Interviewer: The target is a bacterial stage 0 sporulation protein A homolog: MEKKVLRILAIDDEEGVLTLLKFRLGKFGHEVITSNNGIDGIRKARMFEPDLILLDLVMPGMSGFRVCELLKSYKKTKDIPIFIFTALDRLEDVERAFEKGADDYIVKPFEVVTINNTIENKFSMFIEKAEYKADFQERRRETSEE

The starting design is a 68-residue minibinder: MSFFLKLFGLSGDEMFKQAVALVEDWYEDYINGEIEKEEVERLVRLNVEAYPTEELKKFAKKFFKYIN

Predicted structure:
Amino acid sequence: MEKKVLRILAIDDEEGVLTLLKFRLGKFGHEVITSNNGIDGIRKARMFEPDLILLDLVMPGMSGFRVCELLKSYKKTKDIPIFIFTALDRLEDVERAFEKGADDYIVKPFEVVTINNTIENKFSMFIEKAEYKADFQERRRETSEE
Amino acid sequence: MSFFLKLFGLSGDEMFKQAVALVEDWYEDYINGEIEKEEVERLVRLNVEAYPTEELKKFAKKFFKYIN
Repeated sequence: MEKKVLRILAIDDEEGVLTLLKFRLGKFGHEVITSNNGIDGIRKARMFEPDLILLDLVMPGMSGFRVCELLKSYKKTKDIPIFIFTALDRLEDVERAFEKGADDYIVKPFEVVTINNTIENKFSMFIEKAEYKADFQERRRETSEE
Repeated sequence: MSFFLKLFGLSGDEMFKQAVALVEDWYEDYINGEIEKEEVERLVRLNVEAYPTEELKKFAKKFFKYIN
């Protein structure tokens, strides 16, 4: 599958993480918009229409779990893949996030050198899965029209 | 200043203003016919559940009267 330049929204209250992601992913041509809180992040998801949302779960105010729930409940943003960032010792958070509709996760801390490749690979896998699912459902409709 | 904040005579901190701005985004979609009233109402309830301050609860009560 050919590489795609992505429009990425990163939502995280840690400004250092946002700065790092913007710099590193931008170096590979991606357009990165950042938000340091959940409410602003939801607004930017609507306005910016990203291909991908990177979402930290633990934030003051509106938690990442609630951000994920709202984004997946809203017609205009429900189909945008959400990859959560989580610490290795918070596996129960991963399960909760998937219950709210998260699509994948990335463990913090991440390596600067490899983070772009990790994100691109996970996005490619997400797209391939979504394309297979749509094709499968179309075949089922055609065979049930007897 | 936000249309609904002016209309309802409400004020608050930056997070409250952003939460109201979310409601304004959803309301815009509703008057443009992109989502239904029931979806706006559900999203506003989720917004209050996600950020349950007294100011946002007060806003939501006024908003529900306004839209109905």

How does it sit?

Designer: Its second and third helices cover the target's Ile39, Ile42, Met62, Leu70 and Tyr74, while acidic side chains meet the target's Arg43, Arg46, Arg66 and Lys76. All structures and binding outcomes here are computed, not measured.

Interviewer: Binder Leu22 packs against target Ile39, Ile42 and Arg43. Is binding impaired by L22F?

Designer: Yes, severely, in the prediction. No reliable pose emerges, perhaps because the ring is too bulky for the space leucine fills.

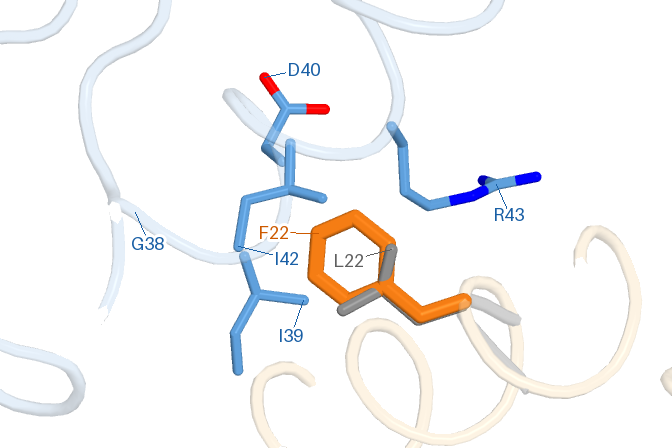
L22F overlaid on the earlier pose near target Ile39, Ile42 and Arg43, with the old side chain gray, the new orange and target residues blue. Dashes in these pictures mark polar contacts in a single prediction; only those that persist from model to model count as bonds in the text.

Interviewer: Binder Ala50 rests against target Met62 and Arg66. Where does A50Q stand relative to the parent sequence?

Designer: Far behind in predicted binding, with its placement uncertain. Glutamine probably needs more room than this spot offers.

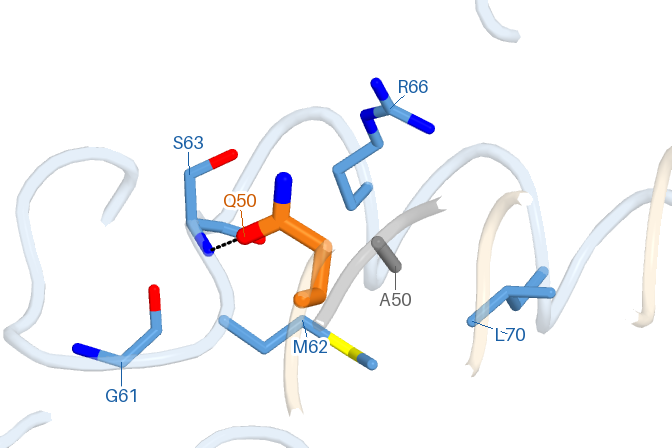
A50Q near target Met62 and Arg66.

Interviewer: What's A50E, at the same spot, likely to do?

Designer: Likely diminish binding, again without a dependable pose. The drop is smaller than glutamine's, so attraction to target Arg66 may partly offset the bulk.

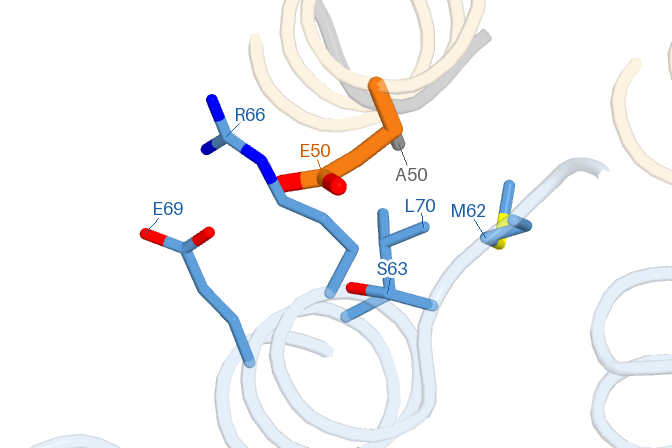
A50E overlaid on the earlier pose near target Met62 and Arg66.

Interviewer: Binder Glu39 hydrogen-bonds to the backbone of target Lys75. Would you expect E39D, paired with L22F, to help?

Designer: No, the pair should greatly hinder engagement. The model cannot settle on a pose, as with L22F alone, which could account for the loss.

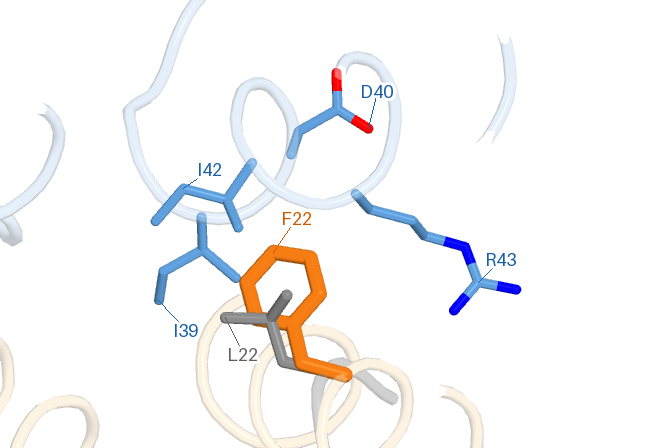
L22F near target Ile39, Ile42 and Arg43.

Interviewer: And the expected outcome of E39D by itself?

Designer: Likely comparable to the parent sequence. The shorter aspartate makes no lasting target contact, so that hydrogen bond appears dispensable.

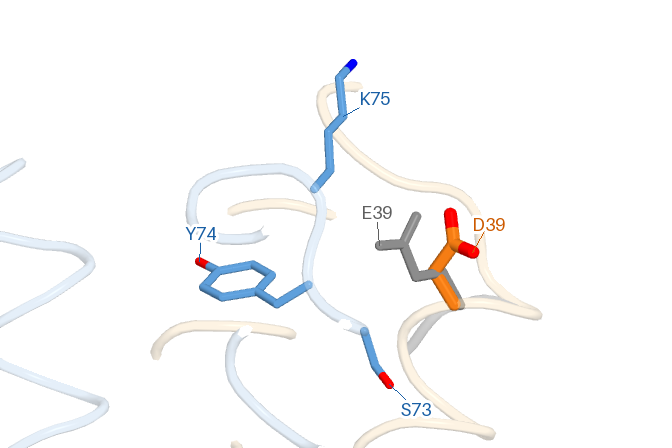
E39D near target Tyr74 and Lys75.

Interviewer: Binder Glu49 forms a salt bridge with target Arg66. Does E49D impair binding?

Designer: No, predicted binding is preserved. Aspartate only grazes Arg66, suggesting the bridge contributes little. The parent sequence stays.

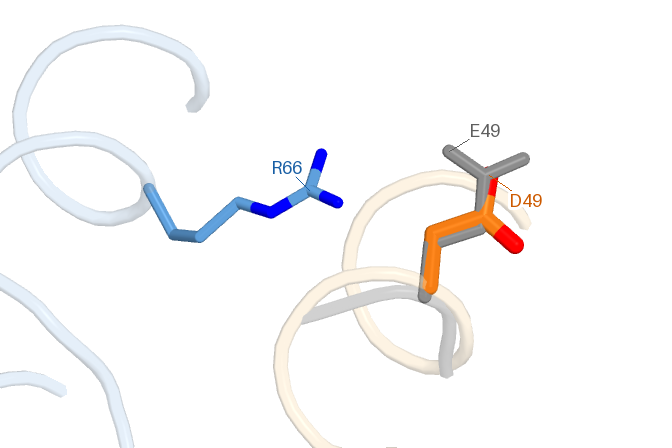
E49D near target Arg66.

Interviewer: Binder Asp29 bridges target Arg46 and Lys76 and hydrogen-bonds to Tyr74. Binder Leu43 lies against target Ser73 and Tyr74. Where does D29S/L43S stand?

Designer: Far behind, by prediction, with no trustworthy pose. The serines remove both a charge and a hydrophobic surface, and this design cannot separate those effects.

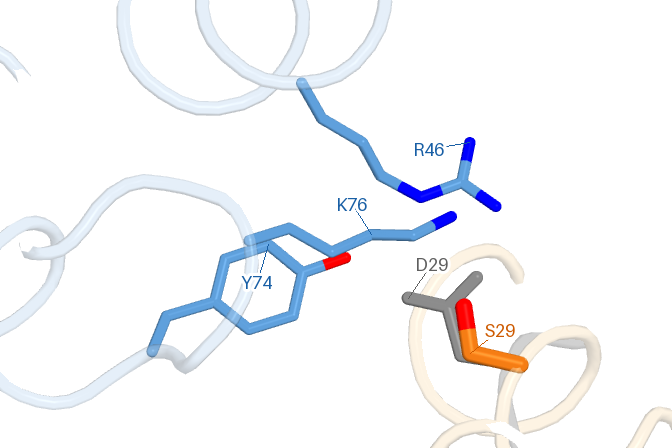
D29S overlaid on the earlier pose near target Arg46, Tyr74 and Lys76.

Interviewer: Binder Asp25 forms salt bridges with target Arg43 and Arg46. What's D25N likely to do?

Designer: Likely weaken binding, and the pose becomes uncertain. Asparagine is nearly the same shape but neutral, so the arginines seem to need the charge.

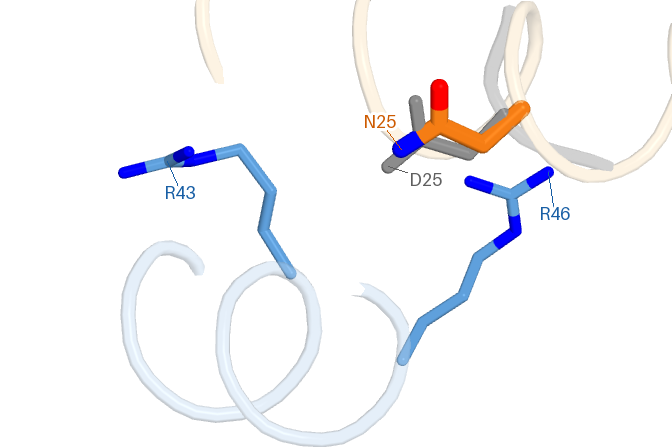
D25N near target Arg43 and Arg46.

Interviewer: Binder Leu46 sits against target Leu70. Would you expect L46Y to help?

Designer: No, it should hinder engagement. No clear placement emerges; a rigid ring with a polar tip may fit poorly against Leu70.

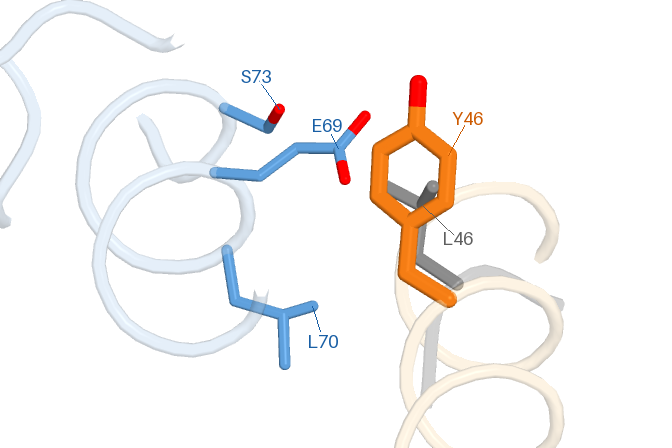
L46Y near target Glu69, Leu70 and Ser73.

Interviewer: Binder Gln18 touches target Ile39, and binder Arg42 hydrogen-bonds to the backbone of target Ser73. What's the expected outcome of Q18L/R42K?

Designer: Likely improved, and this becomes the parent sequence. Leucine still meets Ile39, and lysine keeps the hydrogen bond. A hydrophobic partner plausibly suits Ile39 better, but neither edit appears alone, so the credit is unresolved.

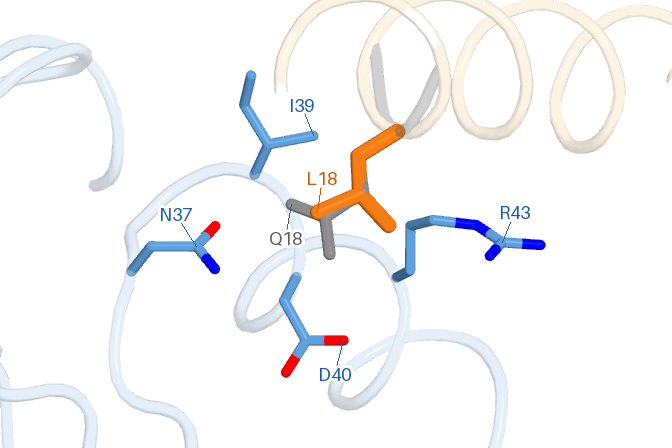
Q18L near target Ile39 and Asp40.

Interviewer: Binder Glu28 bridges target Arg46, and binder Tyr51 covers target Ile39 and Gly61. Is binding impaired by E28N/Y51D?

Designer: Yes, in the model. Neither new residue holds onto the target. Binder Glu34 also loses its backbone hydrogen bond to target Lys75, though binder Ile35 picks up target Tyr74. The missing charge, the missing ring or both could be responsible.

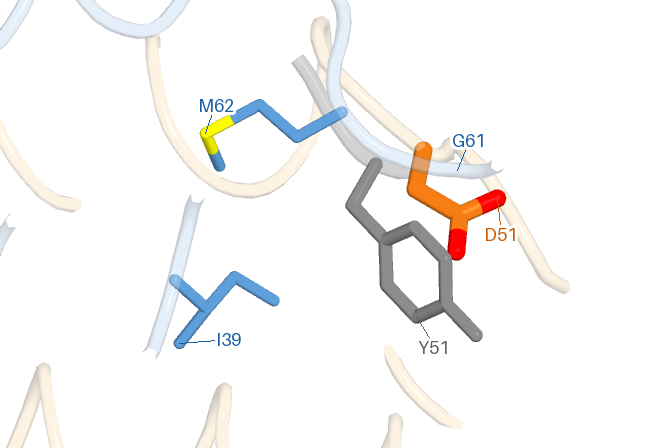
Y51D near target Ile39, Gly61 and Met62.

Interviewer: Binder Asn47 just brushes target Met62 and Leu70. Where does N47H stand?

Designer: Far ahead in predicted binding, so it joins Q18L/R42K in the parent sequence. Histidine packs against target Ile39, and its ring may fill space asparagine leaves empty. Binder Leu18 gains contact with target Asp40, while binder Met15 and Leu46 let go of target Ile39 and Glu69, respectively.

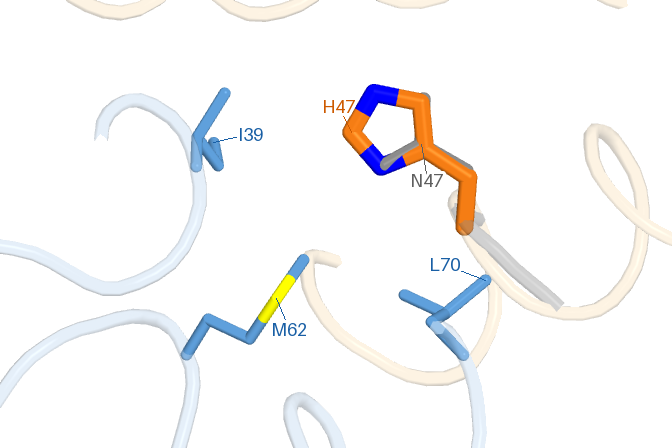
N47H near target Ile39, Met62 and Leu70.

Interviewer: Binder Leu46 still meets target Leu70, while binder Lys58, in the fourth helix, has no regular target contact. What's L46I/K58E likely to do?

Designer: Likely diminish binding. Isoleucine touches target Glu69 as well as Leu70, and binder Glu58 stays off the interface. The contacts don't explain the drop.

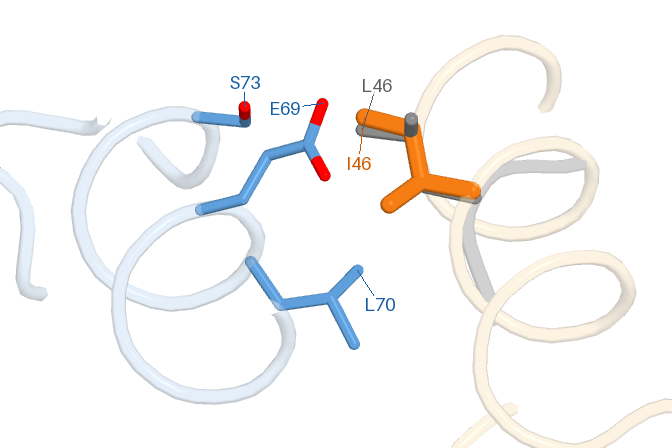
L46I near target Glu69 and Leu70.

Interviewer: Binder Phe64 is also off the interface. Would you expect L46I/F64L to help?

Designer: No, it should hinder engagement greatly. Isoleucine again touches target Glu69 and Leu70, and binder Leu64 engages nothing on the target, but binder His47 loses target Ile39. The edits may disturb how the third helix sits.

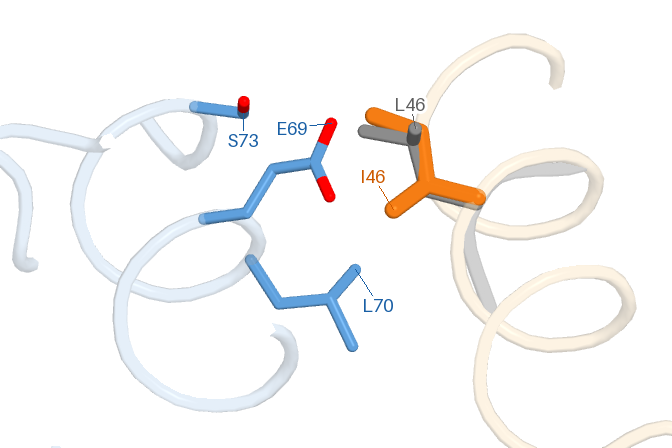
L46I beside target Glu69, Leu70 and Ser73.

Interviewer: Binder Arg45 has no persistent target contact either. What's the expected outcome of R45A/F64L?

Designer: Likely comparable, so the parent sequence stays. Neither new residue engages the target. F64L being tolerated here casts suspicion on L46I in the preceding designs, without isolating it.

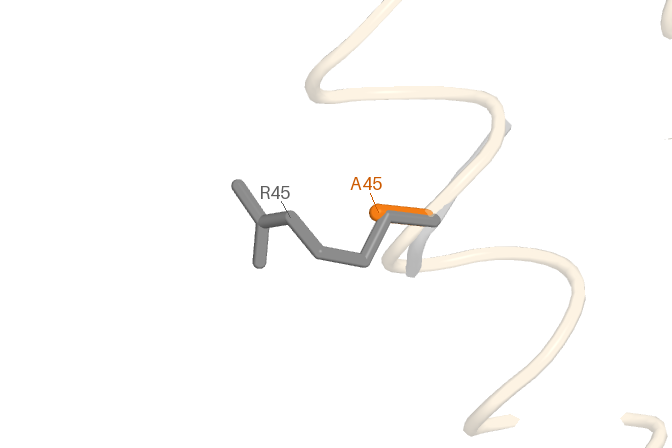
R45A, with no target residue close enough to draw.

Interviewer: Does L46T, facing target Leu70, impair binding?

Designer: Yes, predicted binding falls sharply, with no convincing pose. Threonine is smaller and more polar and, like isoleucine, branches next to the backbone, which helices dislike. Given the tyrosine result too, leucine's particular shape seems to matter.

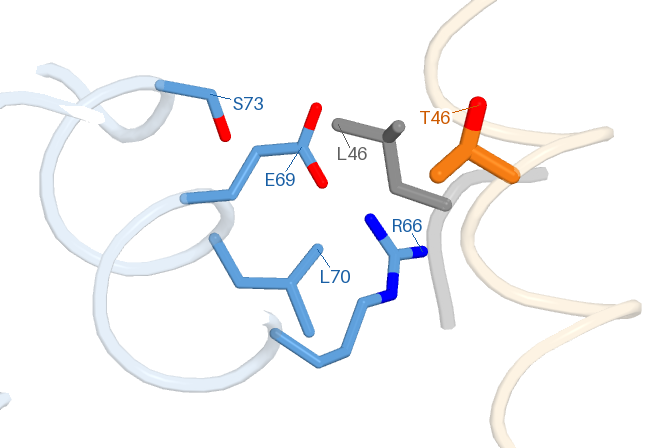
L46T near target Glu69, Leu70 and Ser73.

Interviewer: Where does L43S alone stand, replacing the binder leucine against target Ser73 and Tyr74?

Designer: Far behind in the prediction, and its position is unresolved. Serine probably cannot cover the tyrosine ring. This edit could explain the D29S/L43S loss, leaving Asp29's importance open.

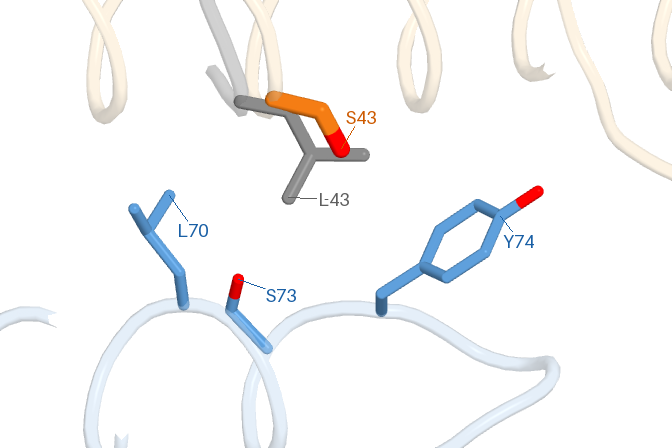
L43S near target Ser73 and Tyr74.

Interviewer: Binder Ala21 touches target Arg43, and binder Leu22 meets target Ile39, Ile42 and Arg43. What's A21E/L22I likely to do?

Designer: Likely reduce binding greatly; no credible pose emerges. Glutamate may crowd Arg43 despite the complementary charge, or isoleucine may branch in the wrong place. Either could be the cause.

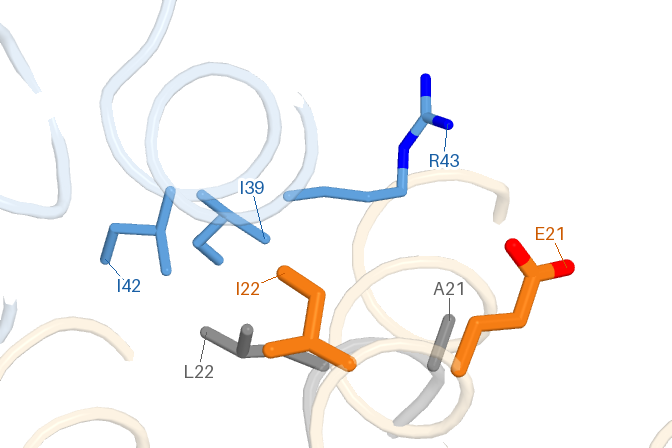
A21E/L22I near target Ile39, Ile42 and Arg43.

Interviewer: Which design is best overall?

Designer: Q18L/R42K/N47H, which has a confidently modelled interface and far better predicted binding than the start: MSFFLKLFGLSGDEMFKLAVALVEDWYEDYINGEIEKEEVEKLVRLHVEAYPTEELKKFAKKFFKYIN

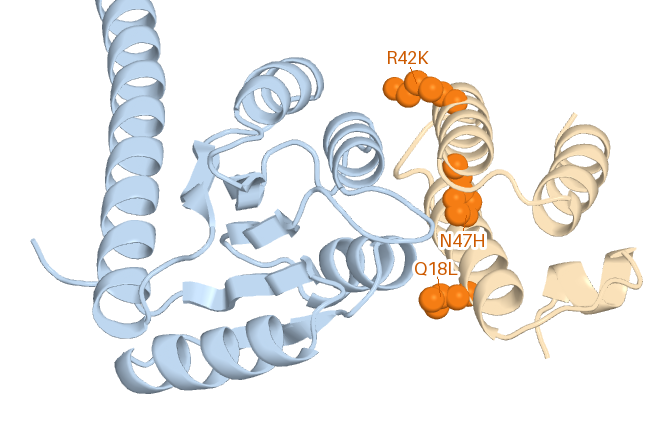
The final complex, with the target pale blue, the binder pale orange and the changed side chains as orange spheres.

Interviewer: What does this target want from a binder?

Designer: The predictions favor closely fitted packing beside acidic side chains. On the binder, that means leucine at 22 against target Ile39 and Ile42, at 43 against target Tyr74, and at 46 against target Leu70. Histidine at 47, reaching target Ile39, gives the clearest gain. Leucine at 18 and lysine at 42 are favored as a pair.

Binder position 50 does best small, and position 25 negatively charged, facing target Arg43 and Arg46. Binder Glu28, Asp29 and Tyr51 look worth keeping, though each changes only alongside another edit, whereas Glu39 and Glu49 tolerate shortening.

The predictions argue against aromatic rings at binder positions 22 and 46, long side chains at 50, small polar ones at 43 and 46, and neutralizing Asp25.